# Fitting a nanobody to YdeE

How can a binder cover exposed aromatic and aliphatic side chains while satisfying the acidic and polar groups among them? That is the problem posed by this site on YdeE, a putative transcriptional regulator from Gammaproteobacteria.

Target sequence: MELRLVSEKTINGISTRTNNAAEMSPNGKIPALWQSFDESIPVDYKNGERVYGAYYNYESDHNGMFTVLAGFDGQSYPSNVDIEQITIPKGKYLVFTYKGEMPQIAIDAWTEVWEYFSNESCEHQRLFSTDFEYYPNGNEIEVHIAVQ

Starting nanobody: EVQLVESGGGLVQPGGSLRLSCAASRFSVIAANLYWVRQAPGKGLEWVSEINPLDGSTKYPDSVKGRFTISRDNAKNTLYLQMNSLRPEDTAVYYCAAKILVPGPAYYDGDLDYRGQGTLVTVSS

Predicted starting complex, target first:
């Protein structure tokens, strides 16, 4: 992991409101959200557009409700899709990077996040403001966790 | 890769007790729904316990309620099944299983359910 100062970024996508308990049950919403995104949004990778996941409007901490957005950094999308635009704030993020095959690299990244922040003596404190995933390609993930 | 390794099975007399263990690797037990299933000879899989990692709530079918207790040790990344008052009909291969929460966007696996290789429990005189 590395600490990074990230510039403000605007992304467009579709969102849903959920919590981690629901996502561990058959009533989880995140897989359907991503299926809808993949079916609806033609991301233009050739022109440098990339896919993002965002986690924001936290009710509290990891136990509370949050909004998840499946999105991209492009400005062109079908008019019949109800697109929400959000801003990823400028700030300090702890960045967890893994390379390899899905889904294991996503599991590895989030496992390191949960293990790091479950240590009461860890150096950094989560803000629970906006966290995001960045997908540079199909074999790489960066998880950005907002910190003080 | 994700692994679940069961241990603690064996031969026990009716009325006896066993404690099964399941060591998890390459994911955190705090980020997964964890459960035990069993398969008796010639039968299908039967769910026998479940623990919600966030609030610690547990569930059991009537066939084992009051006799089996699921628990976990988050520091050891390990799941347990305490089995008391064992009966011959509890003879089965017991599997530890997990449904992992992966909030990432780019992969539709459709099935983030993982199951170990199992441990045999035989309840016999």
């Amino acid at each position: 992991m590395e600490l990074r100062l990230v510039s403000e970024k605007t992304i467009n996508g579709i969102s849903t409101r959920t919590n981690n308990a629901a996502e561990m049950s058959p009533n989880g919403k995140i897989p359907a959200l991503w299926q809808s995104f993949d079916e609806s949004i033609p991301v233009d990778y050739k022109n440098g557009e990339r896919v993002y996941g965002a986690y924001y409007n936290y009710e509290s901490d990891h136990n509370g409700m949050f909004t998840v957005l499946a999105g991209f950094d492009g400005q062109s999308y079908p008019s019949n899709v109800d697109i929400e635009q959000i801003t990823i704030p400028k700030g300090k993020y702890l960045v967890f990077t893994y390379k390899g095959e899905m889904p294991q690299i996503a599991i590895d990244a989030w496992t390191e996040v949960w293990e790091y922040f479950s240590n009461e003596s860890c150096e950094h404190q989560r803000l629970f403001s906006t966290d995001f995933e960045y997908y540079p390609n199909g074999n790489e993930i960066e998880v950005h966790i907002a910190v003080q | 890769e994700v692994q679940l390794v069961e241990s603690g099975g064996g031969l026990v007399q009716p009325g006896g007790s066993l404690r099964l263990s399941c060591a998890a690797s390459r994911f955190s037990v705090i980020a997964a729904n964890l459960y035990w299933v069993r398969q008796a000879p010639g039968k299908g899989l039967e769910w026998v316990s479940e623990i919600n990692p966030l609030d610690g709530s547990t569930k059991y079918p009537d066939s084992v309620k009051g006799r089996f207790t699921i628990s976990r040790d988050n520091a050891k990344n390990t799941l347990y099944l305490q089995m008391n008052s064992l009966r011959p009909e509890d003879t089965a291969v017991y599997y530890c299983a997990a449904k992992i929460l992966v909030p990432g966007p780019a992969y539709y696996d459709g099935d983030l359910d993982y199951r170990g290789q199992g441990t045999l429990v035989t309840v016999s005189s």

All structures and outcomes here are computed predictions, untested by experiment. Numbering is sequential along each chain rather than by an antibody scheme. Each trial alters the baseline, the best design so far.

## p.Arg26Gly/p.Tyr107Arg

What happens when CDR1 Arg26, which contacts target Gln104 and Asp108, becomes glycine, and CDR3 Tyr107, against target Pro103, becomes arginine?

The pair comes out behind in the prediction, with no reliable pose. Losing the salt bridge to target Asp108 may contribute.

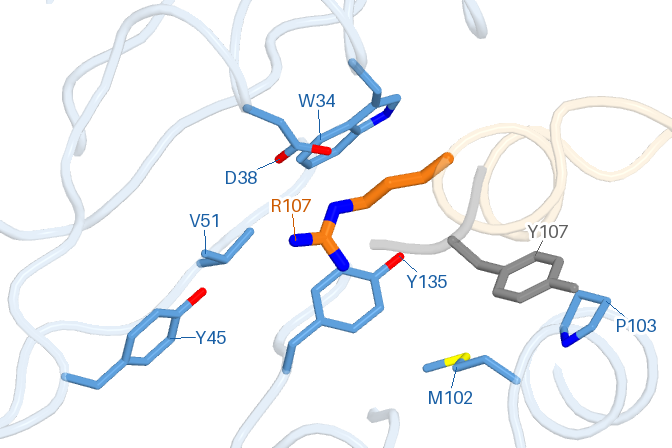
Binder p.Tyr107Arg near target Tyr45 and Pro103, with the old side chain gray, the new orange and target residues blue. The close-ups each come from a single predicted structure, whose polar contacts are dashed; some don't hold up in repeat predictions, and the text doesn't count them.

## p.Phe27Tyr/p.Tyr114Pro

CDR1 Phe27 grazes target Ile107 and Thr111, and CDR3 Tyr114 grazes target Pro103 and Ile107. How do tyrosine and proline fare in their places?

This variant falls far behind and cannot be placed confidently. Proline may distort the base of CDR3, though neither substitution is isolated.

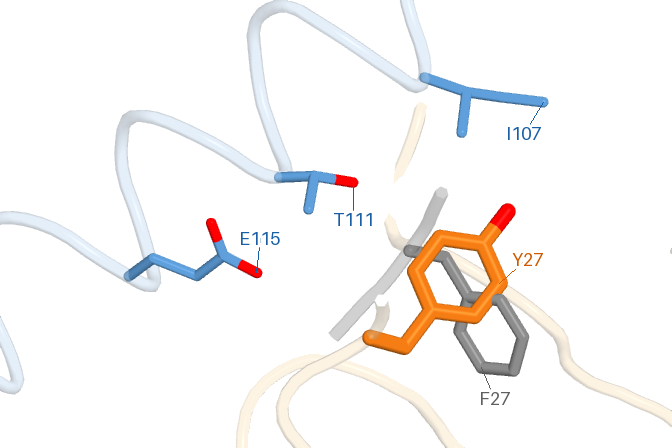
Binder p.Phe27Tyr beside target Ile107, Thr111 and Glu115.

## p.Phe27Pro

What if the same lightly touching Phe27 alone becomes proline?

The prediction puts it behind, without a dependable pose. The phenyl ring may help shape CDR1.

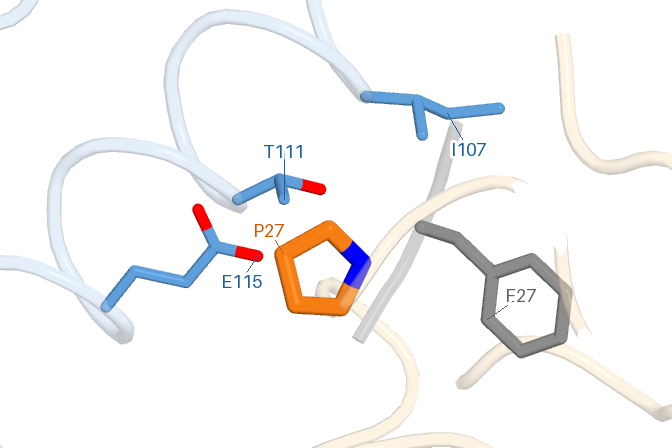
Binder p.Phe27Pro, overlaid on the baseline pose, near target Ile107 and Thr111.

## p.Arg26Gln

Can neutral glutamine stand in for binder Arg26, the salt-bridge partner of target Asp108?

It comes out behind, its placement uncertain. Glutamine can still hydrogen-bond, so arginine's charge or reach probably matters.

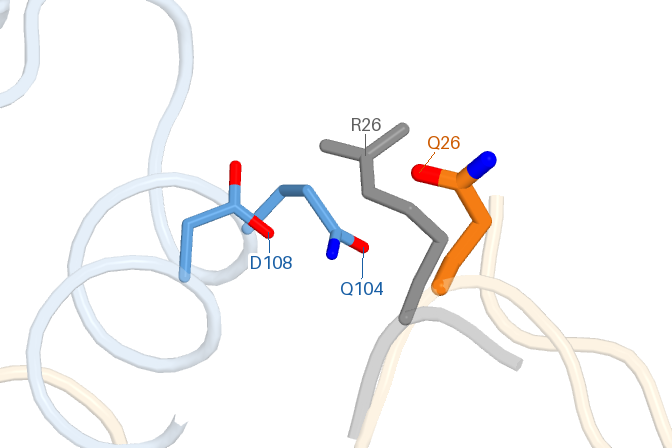
Binder p.Arg26Gln beside target Gln104 and Asp108.

## p.Pro105Ala

CDR3 Pro105 rests against target Trp34 and Tyr135. What does alanine change?

The result is about level, and the baseline stays. Alanine brushes target Pro103 and Ala106. Binder Gly104 and Tyr107 gain hydrogen bonds to target Tyr135 and Tyr45 respectively, and binder Ala106 meets target Trp34, perhaps compensating for the lost ring.

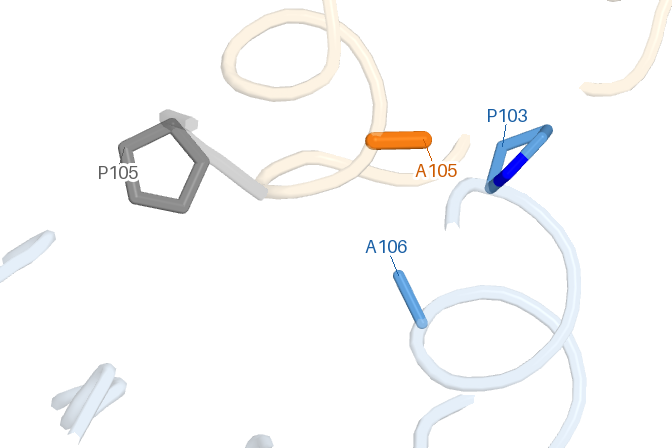
Binder p.Pro105Ala near target Pro103 and Ala106, with the old binder overlaid on the new pose.

## p.Ile30Leu

Does it matter if CDR1 Ile30, lying against target Trp114, becomes its isomer leucine?

The prediction is essentially unchanged, so isoleucine stays. Leucine only skims target Met24, Trp114 and Ser118, suggesting that the original packing contributes little.

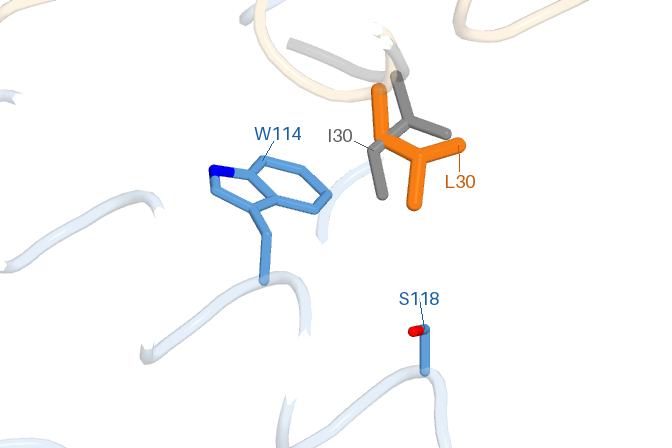
Binder p.Ile30Leu beside target Trp114 and Ser118.

## p.Ile30Arg/p.Pro105Gly

What about arginine for binder Ile30, on target Trp114, together with glycine for binder Pro105, on target Trp34 and Tyr135?

The pair comes out ahead in the prediction and becomes the baseline. Arg30 forms a salt bridge with target Glu115 and a hydrogen bond with target Ser118, while Gly105 makes little contact. Binder Ser28 and the Gly104 backbone gain hydrogen bonds to target Glu115 and Tyr55 respectively, and binder Ala106 meets target Trp34. Charge pairing, loop flexibility or both may be responsible.

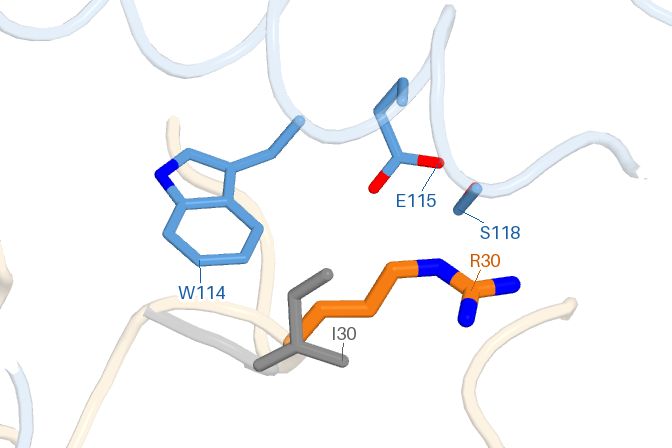
Binder p.Ile30Arg beside target Trp114, Glu115 and Ser118.

## p.Arg26Asn/p.Gly104Gln

Binder Arg26 pairs with target Asp108, and the CDR3 Gly104 backbone hydrogen-bonds to target Tyr55 and Glu133. What follows when they become asparagine and glutamine?

The design lands far behind, with no trustworthy pose. Lost charge and a crowded loop are both plausible causes.

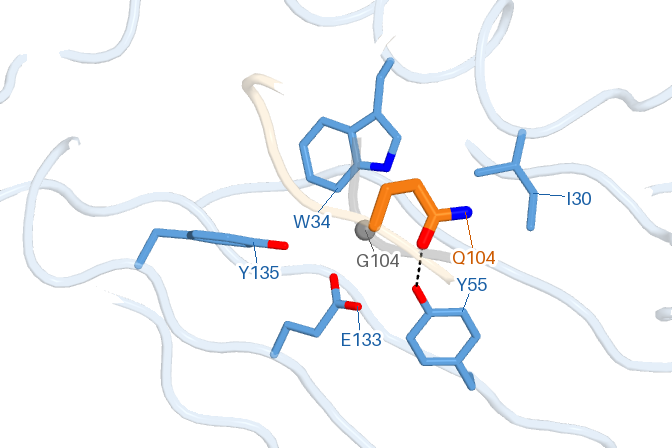
Binder p.Gly104Gln near target Trp34, Tyr55 and Glu133.

## p.Lys99Leu

How does leucine compare with CDR3 Lys99, which leans on target Met24?

They finish about even, and lysine remains. Leucine contacts target Met24 and Ser25, so a hydrocarbon stretch may be all this position needs.

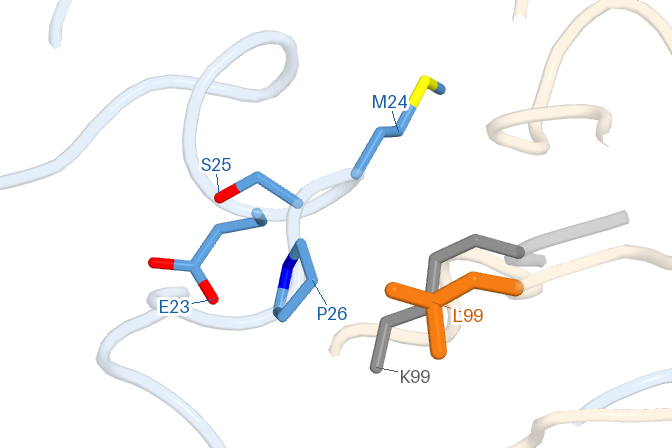
Binder p.Lys99Leu beside target Met24 and Ser25.

## p.Ala32Met

CDR1 Ala32 just reaches target Met24. What does the longer methionine do?

It comes out far behind in the prediction. There is no reliable pose to explain why, though the loop may lack room for it.

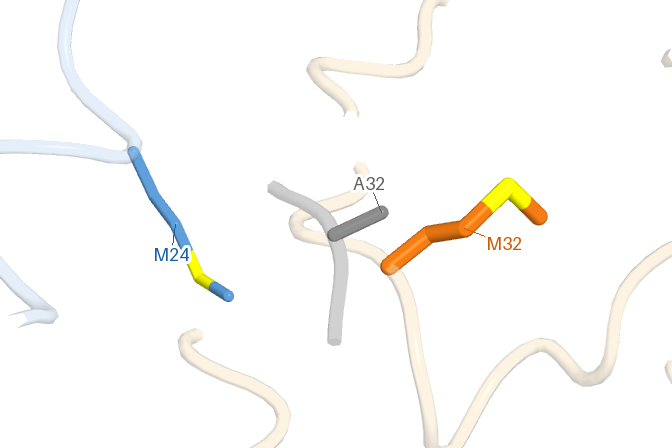
Binder p.Ala32Met beside target Met24.

## p.Pro103Tyr

What if CDR3 Pro103, seated against target Tyr55 and Trp110, becomes tyrosine?

Tyrosine comes out ahead and is carried forward. It keeps both contacts, adds target Asn20, Ile30 and Phe66, and hydrogen-bonds to target Asn20 and, through its backbone, Tyr55. A large ring with a polar tip seems to fill this largely hydrophobic pocket more completely.

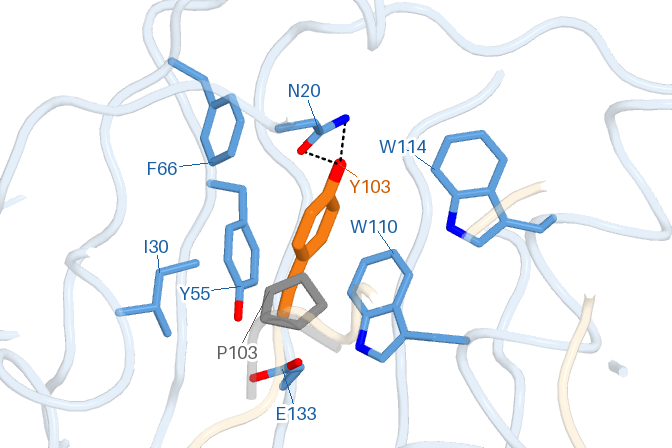
Binder p.Pro103Tyr among target Asn20, Tyr55, Phe66 and Trp110.

## p.Asn52Ser

CDR2 Asn52 has no lasting contact with the target. Does serine make a difference?

The prediction is about level, so asparagine stays. Serine finds no steady partner either. Elsewhere, CDR3 gains contacts with target Trp34, Val51 and Met102 while binder Leu54 loses target Met24, shifts that may cancel.

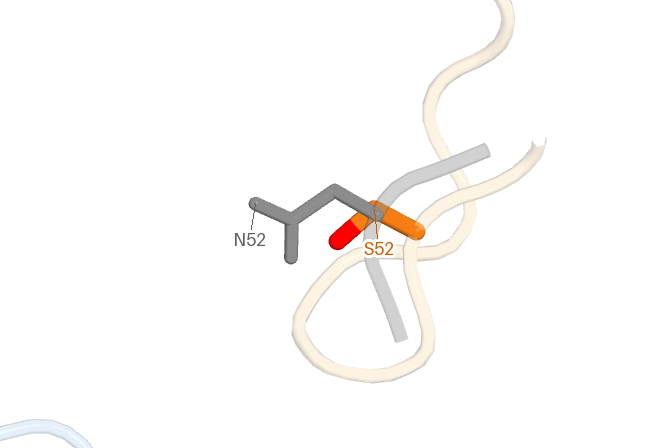
Binder p.Asn52Ser, with no target residue close enough to draw.

## p.Asn33Ile/p.Gly104Gln

CDR1 Asn33 touches target Met24, and the binder's Gly104 backbone bonds to target Glu133. How do isoleucine and glutamine compare?

Together they fall far behind. Ile33 still touches target Met24, but the binder's Gln104 backbone now bonds to target Trp34. Target Tyr135 gains a backbone bond from binder Gly105 and loses its packing with binder Ala106. Both trials that replace Gly104 fare badly, hinting that the loop needs glycine, although neither isolates it.

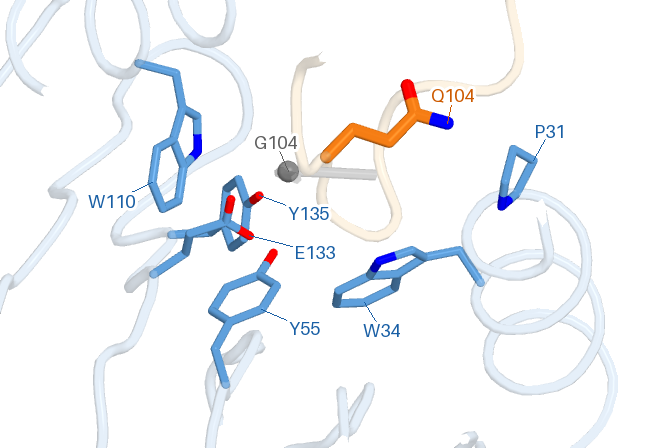
Binder p.Gly104Gln near target Trp34, Glu133 and Tyr135.

## p.Ala106Tyr

CDR3 Ala106 sits against target Trp34 and Tyr135. What does tyrosine do here?

It comes out far ahead in the prediction and joins the baseline. Tyr106 lies against target Trp34, Phe37, Asp38 and Val51 and hydrogen-bonds to target Tyr45. Binder Ile100 also gains contact with target Ile107, and the binder's Tyr103 backbone bonds to target Trp34. The ring probably fills a hollow that a methyl group leaves open.

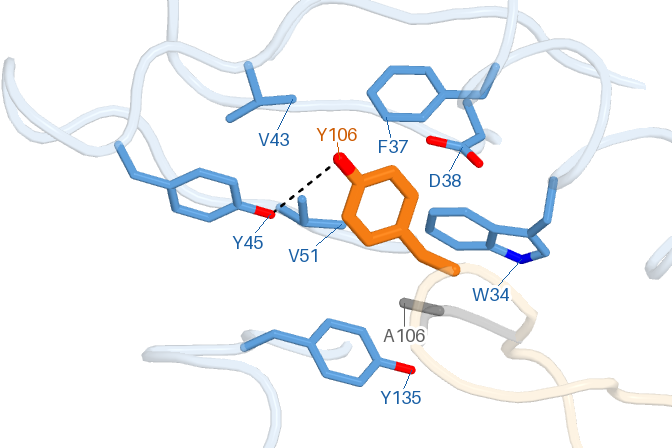
Binder p.Ala106Tyr among target Trp34, Phe37, Tyr45 and Val51.

## p.Tyr103Ile

Can isoleucine replace binder Tyr103 among target Asn20, Ile30, Tyr55, Phe66 and Trp110?

The prediction leaves it far behind. Isoleucine keeps target Ile30, Tyr55 and Trp110 but misses Asn20 and Phe66, and binder Tyr108 loses target Met102 and Ala106. Hydrophobicity alone apparently cannot match tyrosine's reach and hydrogen bonding.

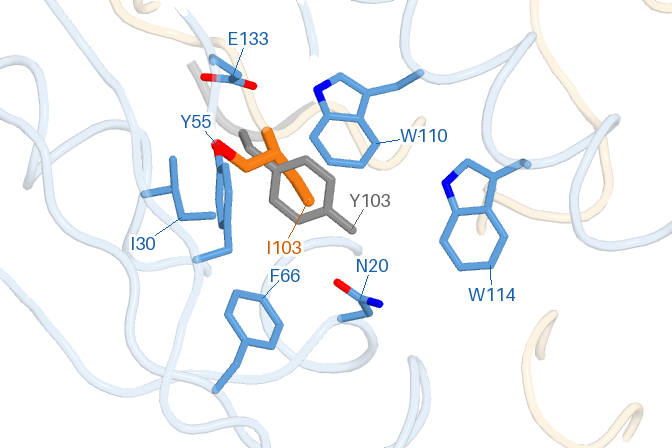
Binder p.Tyr103Ile among target Asn20, Tyr55, Phe66 and Trp110.

## p.Gly105Val

Binder Gly105 only brushes target Trp34. What comes of valine there?

Valine comes out behind. It nestles against target Ile30 and Trp34, and its neighbors gain contacts, but binder Ile100 and Leu112 lose target Ile107, and binder Tyr108 loses target Ala106. The branched side chain may shift the loop, trading packing elsewhere for local gains.

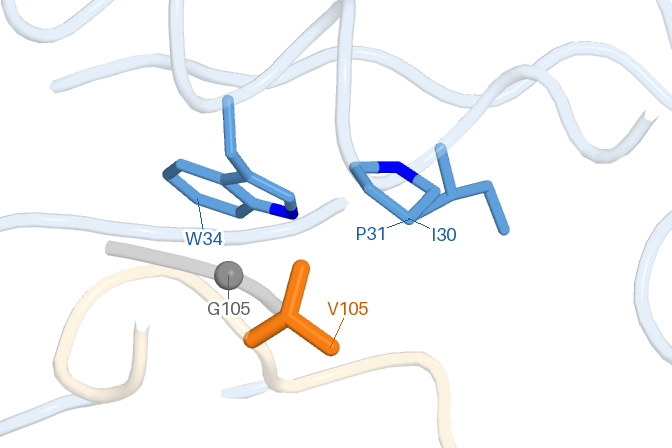
Binder p.Gly105Val beside target Ile30, Pro31 and Trp34.

## p.Tyr106Asp

What if binder Tyr106, in contact with target Trp34, Phe37, Asp38, Tyr45 and Val51, becomes aspartate?

The variant ends far behind in the prediction. Aspartate merely grazes target Tyr45 and Val51, and binder Tyr107 loses its hold on target Tyr45, Asn137 and Gly138. A short acid probably leaves the hollow unfilled and may repel target Asp38.

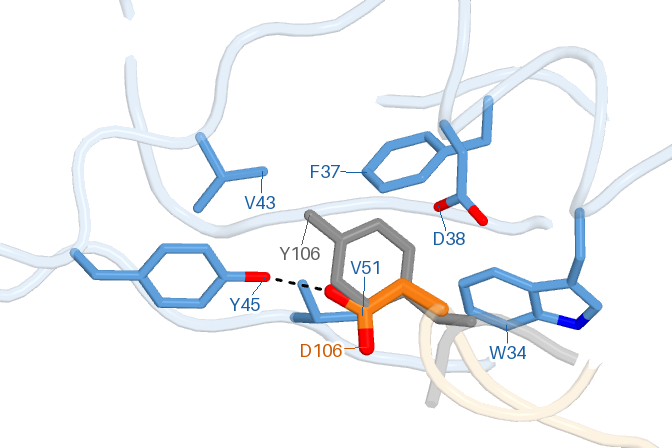
Binder p.Tyr106Asp among target Trp34, Asp38, Tyr45 and Val51.

## What does this target want from a binder?

The best design carries p.Ile30Arg/p.Pro103Tyr/p.Pro105Gly/p.Ala106Tyr. It comes out far ahead of the start, with a confidently predicted interface.

Final nanobody: EVQLVESGGGLVQPGGSLRLSCAASRFSVRAANLYWVRQAPGKGLEWVSEINPLDGSTKYPDSVKGRFTISRDNAKNTLYLQMNSLRPEDTAVYYCAAKILVYGGYYYDGDLDYRGQGTLVTVSS

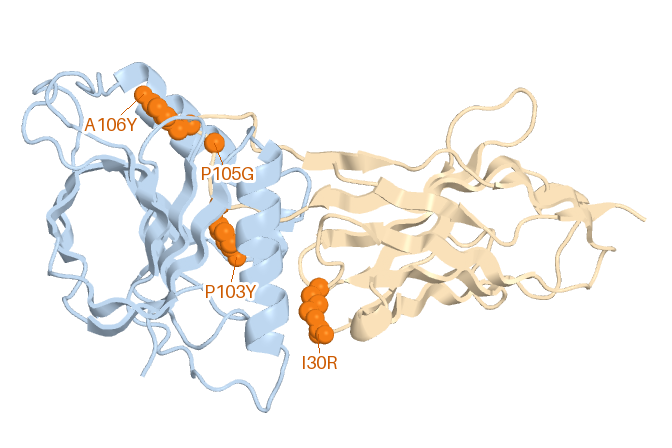
The whole final complex, with the target pale blue, the binder pale orange and side chains that differ from the start as orange spheres.

The predictions favor tyrosines at binder positions 103 and 106, each combining broad hydrophobic packing with a hydrogen bond, to target Asn20 and Tyr45 respectively. In CDR1 they favor positive charge facing target acids: Arg26 opposite Asp108, and probably Arg30 opposite Glu115, though Arg30's benefit is seen only together with binder Gly105. Around these, binder Leu54 and Leu101 cover target Met24, while binder Ile100, Val102 and Leu112 cover target Ile107.

Binder positions 52 and 99 tolerate the substitutions tried. The predictions argue against removing Arg26 or introducing proline at 27, methionine at 32, isoleucine at 103, valine at 105 or aspartate at 106. On the weaker evidence of paired substitutions, they also favor keeping binder Gly104 and Tyr114.